# Nanobody substitutions at the surface of a DUF1828 protein

The target is a DUF1828 domain-containing protein from Companilactobacillus sp., and the sequence shown may be one domain of it. The site combines a helical face with a strand and loop near the N-terminus.

Target sequence: MDNKEYFTFPFEVGPLNGVKLRSISDSGMTYISDEGKVVSKLVVSGISPTKIEECAAKFGVTFADQILSIKVNNSELKMGKDKILQTILILATSR

Starting nanobody (VHH): DVQLVESGGGLVQPGGSLRLSCAASESFFRGNDMAWYRQGPGEQRELVAVIFDSLPDVYADSVKGRFTISRDNAKNMVYLLMSNLRPEDTAVYYCNRLFGEPWGQGTQVTVSS

The two are predicted to dock like this:
């Protein structure tokens, strides 16, 4: 069974309020994903999918199927979390 | 037990500058990304700036180019240097961890025309 956790942002950031990221840890690796929910809010607010893709790539975050995600070794968990957060915060504050 | 103390707010004229300070306990500060938030009258608290350990700082578009976040790890201090202040920057400013509670009392910044 995968270990599932969520990170919740209980504050306002541009078009985002109460954003939640899903984290799944397995055998020394962690996968962090917005499950498409942050991407959906960004697109509705007028941020293009092309801009999301460019920003994600710049910070080593995967953008596929309208989902932002990153997979990291558990020893790099903080770095991975910071990268996906930075990507989201840059996009949310760039309008 | 007080975890955060914001200071440095005040009354300034448009175009003025202020430097806000945040003193945090070591346990609150160590290993955490830090941020400044603000809350204007009748508004929700909003993110202003974030300082990461090893990644570039992030700023709200409304303050980009005017505000600078910084930290002093030896003193467990976070700062917000505010320049070219505008009336819309009027708010109570709060410091915290990026995902943190509790909140301090904040420091009032008032920019009067």
């Amino acid at each position: 069974m995968d270990n599932k956790e969520y990170f919740t942002f209980p504050f306002e950031v541009g078009p985002l309020n109460g954003v939640k990221l899903r984290s799944i840890s397995d055998s020394g690796m962690t996968y962090i994903s917005d499950e498409g929910k942050v991407v959906s809010k960004l697109v509705v607010s007028g941020i293009s999918p092309t801009k999301i893709e460019e920003c994600a790539a710049k910070f080593g975050v995967t953008f596929a199927d309208q989902i932002l995600s990153i997979k990291v070794n558990n020893s790099e968990l903080k770095m991975g979390k910071d990268k996906i957060l930075q990507t989201i915060l840059i996009l949310a504050t760039s309008r | 037990d007080v975890q955060l103390v914001e200071s440095g707010g005040g009354l300034v004229q448009p175009g003025g500058s202020l430097r806000l300070s945040c003193a945090a306990s070591e346990s609150f500060f160590r290993g955490n990304d830090m941020a400044w938030y603000r809350q204007g009258p009748g508004e929700q608290r909003e993110l202003v700036a974030v300082i990461f350990d090893s990644l570039p700082d992030v700023y709200a578009d409304s303050v980009k180019g005017r505000f600078t976040i910084s930290r002093d790890n030896a003193k467990n201090m976070v700062y917000l240097l505010m320049s070219n202040l505008r009336p819309e920057d009027t708010a109570v400013y709060y410091c915290n961890r990026l995902f943190g509670e509790p909140w301090g009392q904040g420091t009032q910044v008032t920019v009067s025309s």

Numbering runs sequentially along each chain rather than following an antibody scheme. All structures and binding outcomes here are computed predictions, not measurements.

Initially, the binder's CDR2 lies along the target helix bearing Asp82, Gln86 and Leu89, while binder Asp33 and Asp53 form salt bridges with target Lys78. Framework residues cover target Phe11 and Val13, and CDR3 reaches target Phe9. All substitutions are in the binder, and each candidate is compared with the parent sequence, the best design so far.

## CDR2 and CDR3 at the helix and strand

The first candidate combines p.Phe52Val, p.Ser54Gln and p.Leu55Tyr in CDR2. Phe52 packs against target Asp82 and Gln86, Ser54 grazes target Met79, and Leu55 rests on all three and Lys83. Predicted binding is greatly reduced, and no reliable pose emerges. Losing the broad phenyl ring or crowding the helix with tyrosine could be responsible.

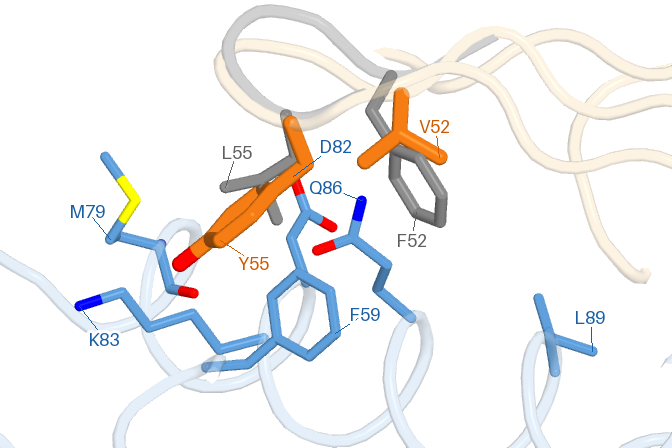
Substitutions p.Leu55Tyr and p.Phe52Val are overlaid on the parent's pose near target Asp82 and Gln86, with old side chains gray, new ones orange and target residues blue. Throughout, dashed lines are the polar contacts of just the one model drawn; the description keeps to bonds found in a majority of the models.

The next carries p.Tyr59Ser, p.Phe99Leu and p.Glu101Ser. In CDR2, Tyr59 makes a backbone hydrogen bond to target Thr93; in CDR3, Phe99 sits on target Phe9 and Leu85, and Glu101 has no stable partner. The candidate ranks better and becomes the parent sequence. Leu99 keeps both contacts and adds target Phe7, Ser59 only brushes Thr93, Ser101 remains free, and binder Leu47 leaves target Leu89. Leucine may fit this hydrophobic patch more comfortably, although its contribution is not isolated.

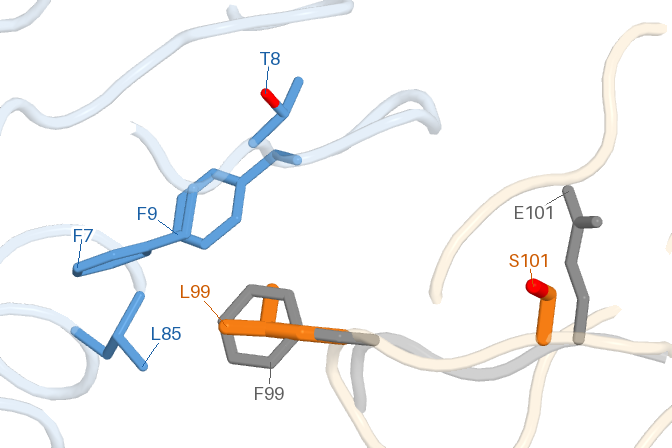
Substitutions p.Phe99Leu and p.Glu101Ser are shown with target Phe7, Phe9 and Leu85.

Substitutions p.Leu55Asp and p.Pro56His replace a leucine lying on target Asp82, Lys83 and Gln86 and a proline whose backbone hydrogen-bonds to Gln86. They are predicted to destabilize the complex severely, leaving its geometry uncertain. A carboxylate placed beside target Asp82 is a plausible source of repulsion.

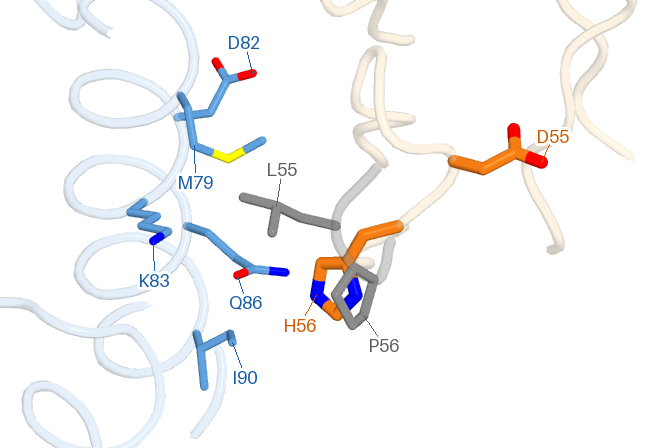
Substitutions p.Leu55Asp and p.Pro56His are overlaid on the parent's pose beside target Asp82, Lys83 and Gln86.

Another candidate joins p.Gly31Arg, at a CDR1 position skimming target Lys78, with p.Phe52Val and p.Leu55Phe, whose original residues both cover target Asp82 and Gln86. It ranks far worse and cannot be placed with confidence. Both candidates with Val52 fare poorly, suggesting a need for the ring, but both also put an aromatic residue at position 55.

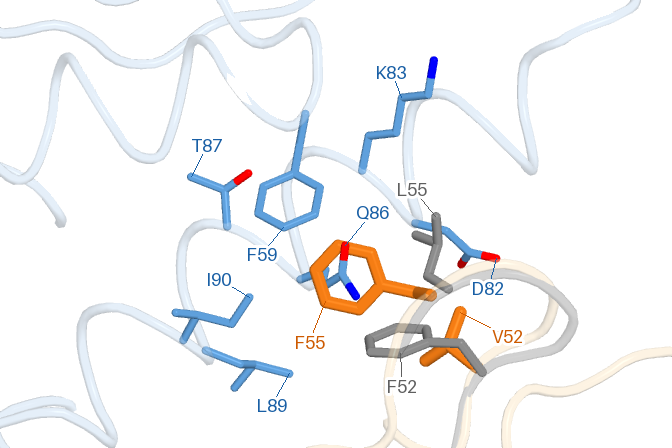
Substitutions p.Leu55Phe and p.Phe52Val are overlaid on the parent's pose near target Asp82, Lys83 and Gln86.

With p.Asp53Ile, p.Ser54Arg and p.Ser59Gly, the residues replaced now have only marginal contact with target Lys78, Met79 and Thr93, respectively. The modelled interaction gets much weaker, with no dependable pose. Exchanging a negative charge for a positive one in the loop beside Lys78 may be unfavorable.

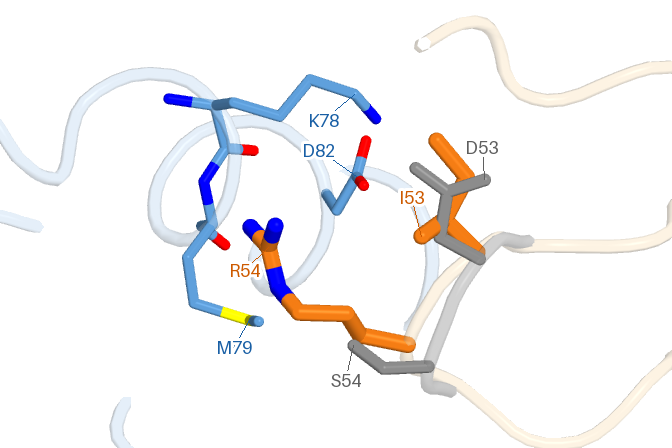
Substitutions p.Ser54Arg and p.Asp53Ile are overlaid on the parent's pose near target Lys78, Met79 and Asp82.

## The hydrophobic face around target Leu89

Substitutions p.Pro56Leu, p.Val58Tyr and p.Leu99Phe come together. Pro56 supplies the backbone bond to target Gln86, Val58 lies on target Leu89 and Thr93, and Leu99 meets target Phe7, Phe9 and Leu85. The set is expected to hurt badly, and the binder finds no convincing placement. Because the starting design accommodates Phe99, an oversized Tyr58 is a reasonable suspect.

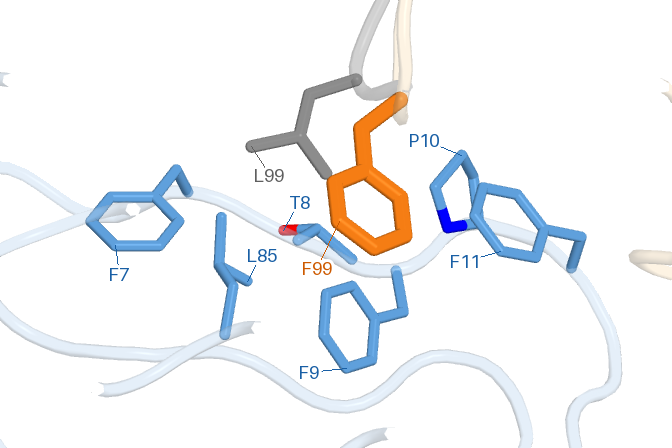
Substitution p.Leu99Phe is overlaid on the parent's pose among target Phe7, Phe9, Phe11 and Leu85.

A related candidate pairs p.Pro56Leu with p.Val58Ile, altering the same contacts with target Gln86, Leu89 and Thr93. Predicted binding is improved, and both substitutions are carried forward. Leu56 packs on Gln86 in place of the hydrogen bond, and Ile58 adds target Ile90. Binder Glu46 now meets target Glu12, while binder Leu55 lifts off the helix. Modestly larger aliphatic side chains probably fill this face better, and Leu56 itself is evidently tolerated.

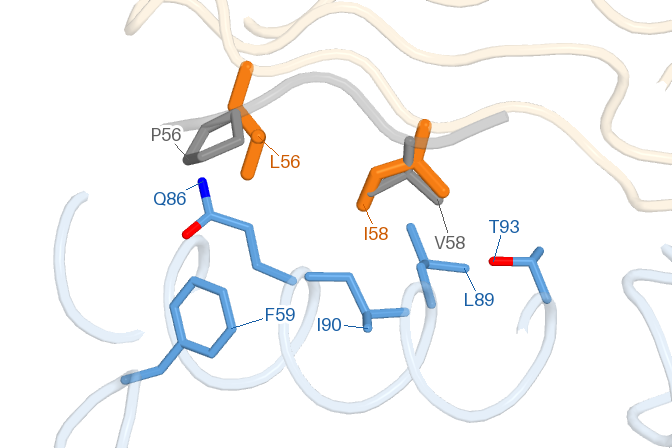
Substitutions p.Val58Ile and p.Pro56Leu are shown with target Phe59, Gln86, Leu89, Ile90 and Thr93.

## CDR1 and the CDR2 turn near target Lys78

In the pair p.Asp33Ser and p.Ser54Gly, the CDR1 aspartate being replaced forms a salt bridge with target Lys78 but also lies near the like-charged target Asp82; Ser54 grazes target Gln86. This candidate ranks far worse and yields no trustworthy pose. Loss of the salt bridge, or added flexibility from glycine, could account for it.

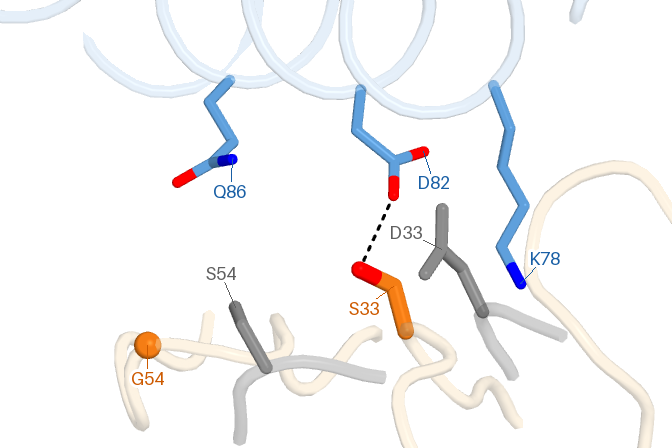
Substitutions p.Asp33Ser and p.Ser54Gly are shown with target Lys78, Asp82 and Gln86.

Substitutions p.Gly31Tyr and p.Asn32Asp alter CDR1 residues that touch target Lys78 only lightly. The modelled interaction gets weaker. Tyr31 stays peripheral and Asp32 finds no lasting partner. Binder Asp53 gains a salt bridge to Lys78 while nearing target Asp82, and binder Phe52 reaches target Leu89. However, framework Arg45 loses its backbone hydrogen bond with target Glu12, and Glu46 its packing there, which may outweigh the gains.

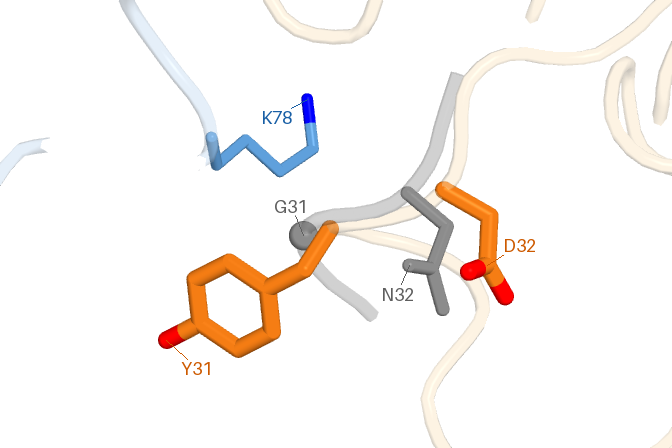
Substitutions p.Gly31Tyr and p.Asn32Asp are shown beside target Lys78.

Next, p.Asp53Asn and p.Ser54Ala change residues at the fringe of target Lys78 and Gln86, respectively. Predicted binding is sharply reduced, with the pose unresolved. Asparagine nearly preserves aspartate's shape, so charge may matter, although the loss of the serine hydroxyl cannot be excluded.

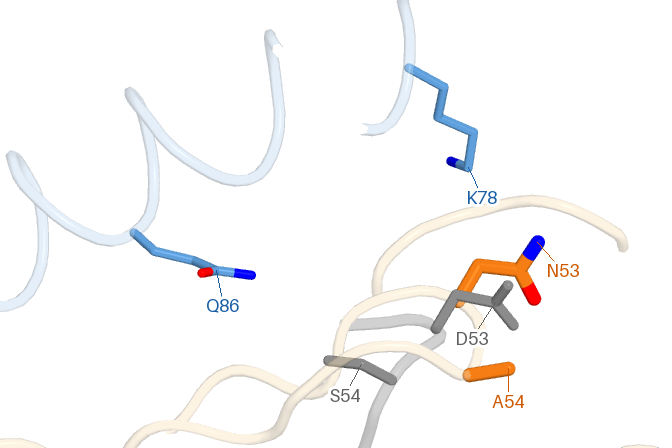
Substitutions p.Asp53Asn and p.Ser54Ala are shown with target Lys78 and Gln86.

The single substitution p.Gly31Leu adds a side chain where glycine skims target Lys78. Predicted binding is essentially unchanged, and the parent sequence is retained. Leu31 makes equally little contact, consistent with a position at the rim.

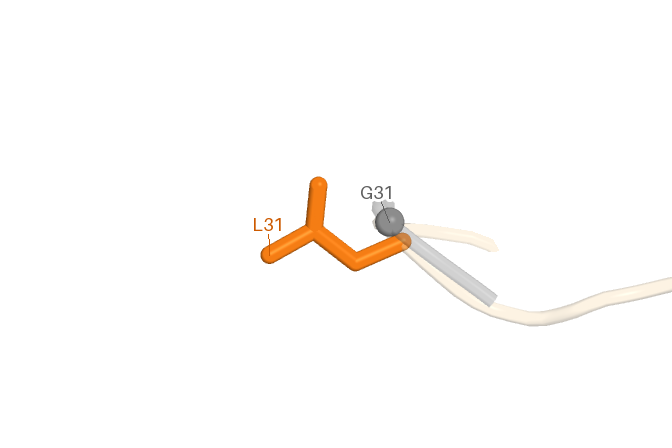
Substitution p.Gly31Leu is shown with no target residue close enough to draw.

## The edge near target Thr93

Substitution p.Ser59Tyr restores the starting residue where serine only brushes target Thr93. It is predicted to stabilize the complex and enters the parent sequence. Tyr59 is just as marginal at the interface, so contacts do not explain the gain; the ring may support the nanobody's own fold. The earlier improvement that included p.Tyr59Ser therefore probably comes from the accompanying CDR3 substitutions.

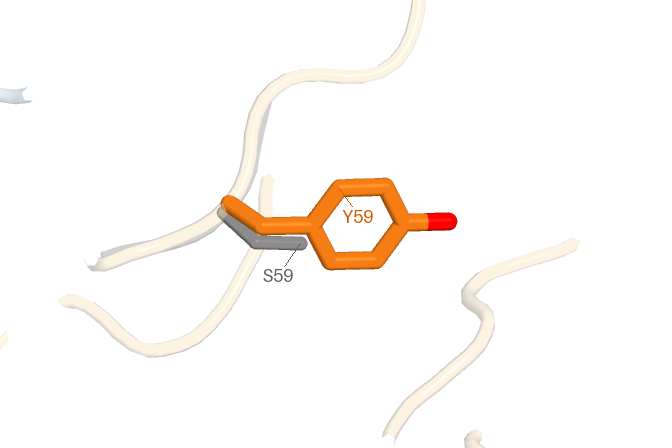
Substitution p.Ser59Tyr is shown with no target residue within drawing distance.

## Binder aspartates facing target Lys78 and Asp82

One candidate combines p.Gly31Arg, at the edge of target Lys78, with p.Asp33Asn, at the residue that pairs with Lys78 beside target Asp82. The combination is expected to hurt greatly. Arg31 makes a backbone hydrogen bond to Lys78, and Asn33 hydrogen-bonds to Asp82. These bonds apparently cannot compensate for losing the salt bridge and bringing positive charge near the lysine.

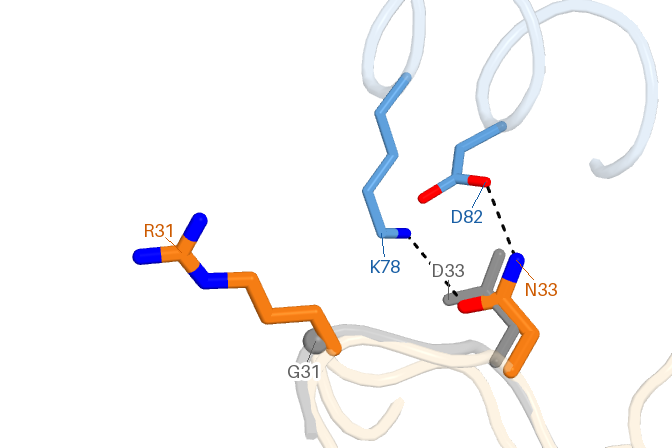
Substitutions p.Asp33Asn and p.Gly31Arg are shown with target Lys78 and Asp82.

On its own, p.Asp53Ser replaces an aspartate that scarcely contacts target Lys78. The candidate ranks far worse. Ser53 has no steady partner, and the interface shifts: binder Asn32 and Asp33 hydrogen-bond to target Lys78 and Gln86, respectively, and Leu56 reaches target Ile90. Lost are the Asp33 salt bridge and the hydrogen bonds from framework Gln44 and Arg45 to target Asn17 and Glu12. Asp53 may steady the pose through longer-range attraction or by shaping its loop.

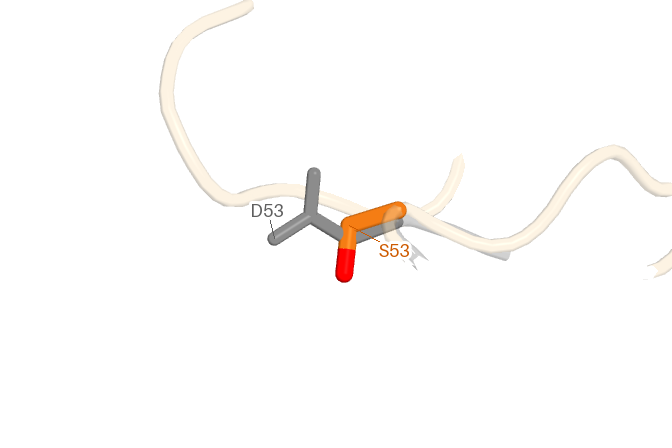
Substitution p.Asp53Ser is shown with the parent laid onto the candidate's pose and no target residue close enough to draw.

Substitutions p.Asp33Asn, p.Asp53Ser and p.Leu55Gly remove both carboxylates facing target Lys78, along with a leucine that no longer contacts the target steadily. The modelled interaction becomes far weaker. Asn33 hydrogen-bonds to target Asp82, Ser53 and Gly55 are unengaged, and binder Gln44 loses its bond to target Asn17. The missing negative charge is a likely cause.

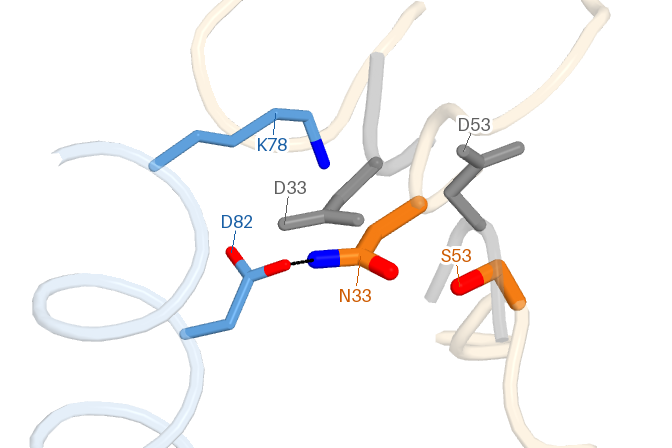
Substitutions p.Asp33Asn and p.Asp53Ser are shown with target Lys78 and Asp82.

The pair p.Asp33Asn and p.Asp53Ser removes the same salt bridge and light contact with target Lys78 while keeping Leu55. Predicted binding is again greatly reduced. Asn33 merely grazes target Asp82, and Ser53 has no lasting contact. The decline thus does not require Gly55, and relieving repulsion from Asp82 does not appear to offset the lost attraction.

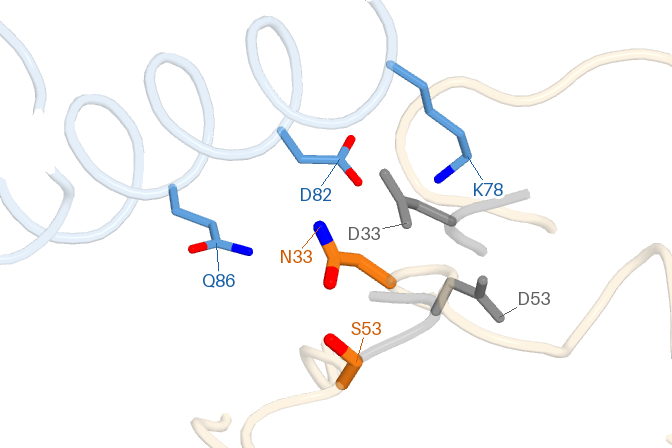
Substitutions p.Asp33Asn and p.Asp53Ser are shown with target Lys78, Asp82 and Gln86.

## The complete interface

The best design is the candidate that restores Tyr59. It differs from the start by p.Pro56Leu, p.Val58Ile, p.Phe99Leu and p.Glu101Ser and ranks far better, with moderate confidence in its predicted interface.

Final sequence: DVQLVESGGGLVQPGGSLRLSCAASESFFRGNDMAWYRQGPGEQRELVAVIFDSLLDIYADSVKGRFTISRDNAKNMVYLLMSNLRPEDTAVYYCNRLLGSPWGQGTQVTVSS

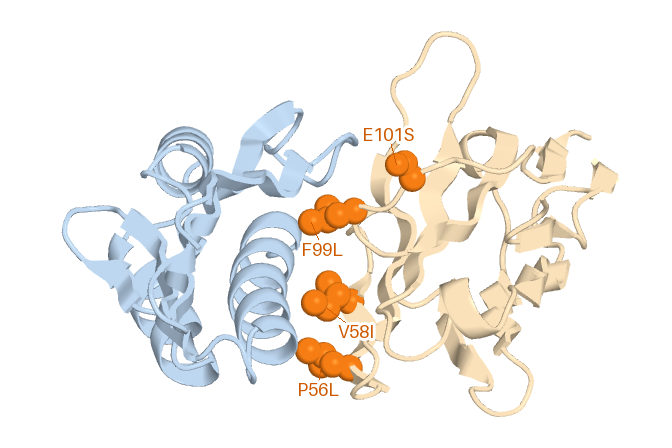
The whole final complex is shown with the target pale blue, the binder pale orange and side chains that differ from the start as orange spheres.

The predictions favor aliphatic side chains on the target's hydrophobic surfaces: binder Leu56 against Phe59 and Gln86, Ile58 against Leu89 and Ile90, and Leu99 against Phe9, Phe11 and Leu85. None of these substitutions is tested alone. Binder Phe52 covers target Asp82, Leu85 and Gln86, and tyrosine is preferred to serine at binder position 59.

The framework, never substituted here, also carries the interface. Its Tyr37 and Leu47 pack on target Phe11, Gln44 hydrogen-bonds to target Asn17, the Arg45 and Leu47 backbones pair with target Glu12, and Asp61 forms a salt bridge with target Arg95.

Near target Lys78, the predictions favor keeping both binder aspartates. The evidence is direct for Asp53, despite its slight contact, whereas Asp33 is changed only in combinations. They argue against neutralizing these residues and, less certainly, against arginine nearby, valine at position 52 or tyrosine at position 58.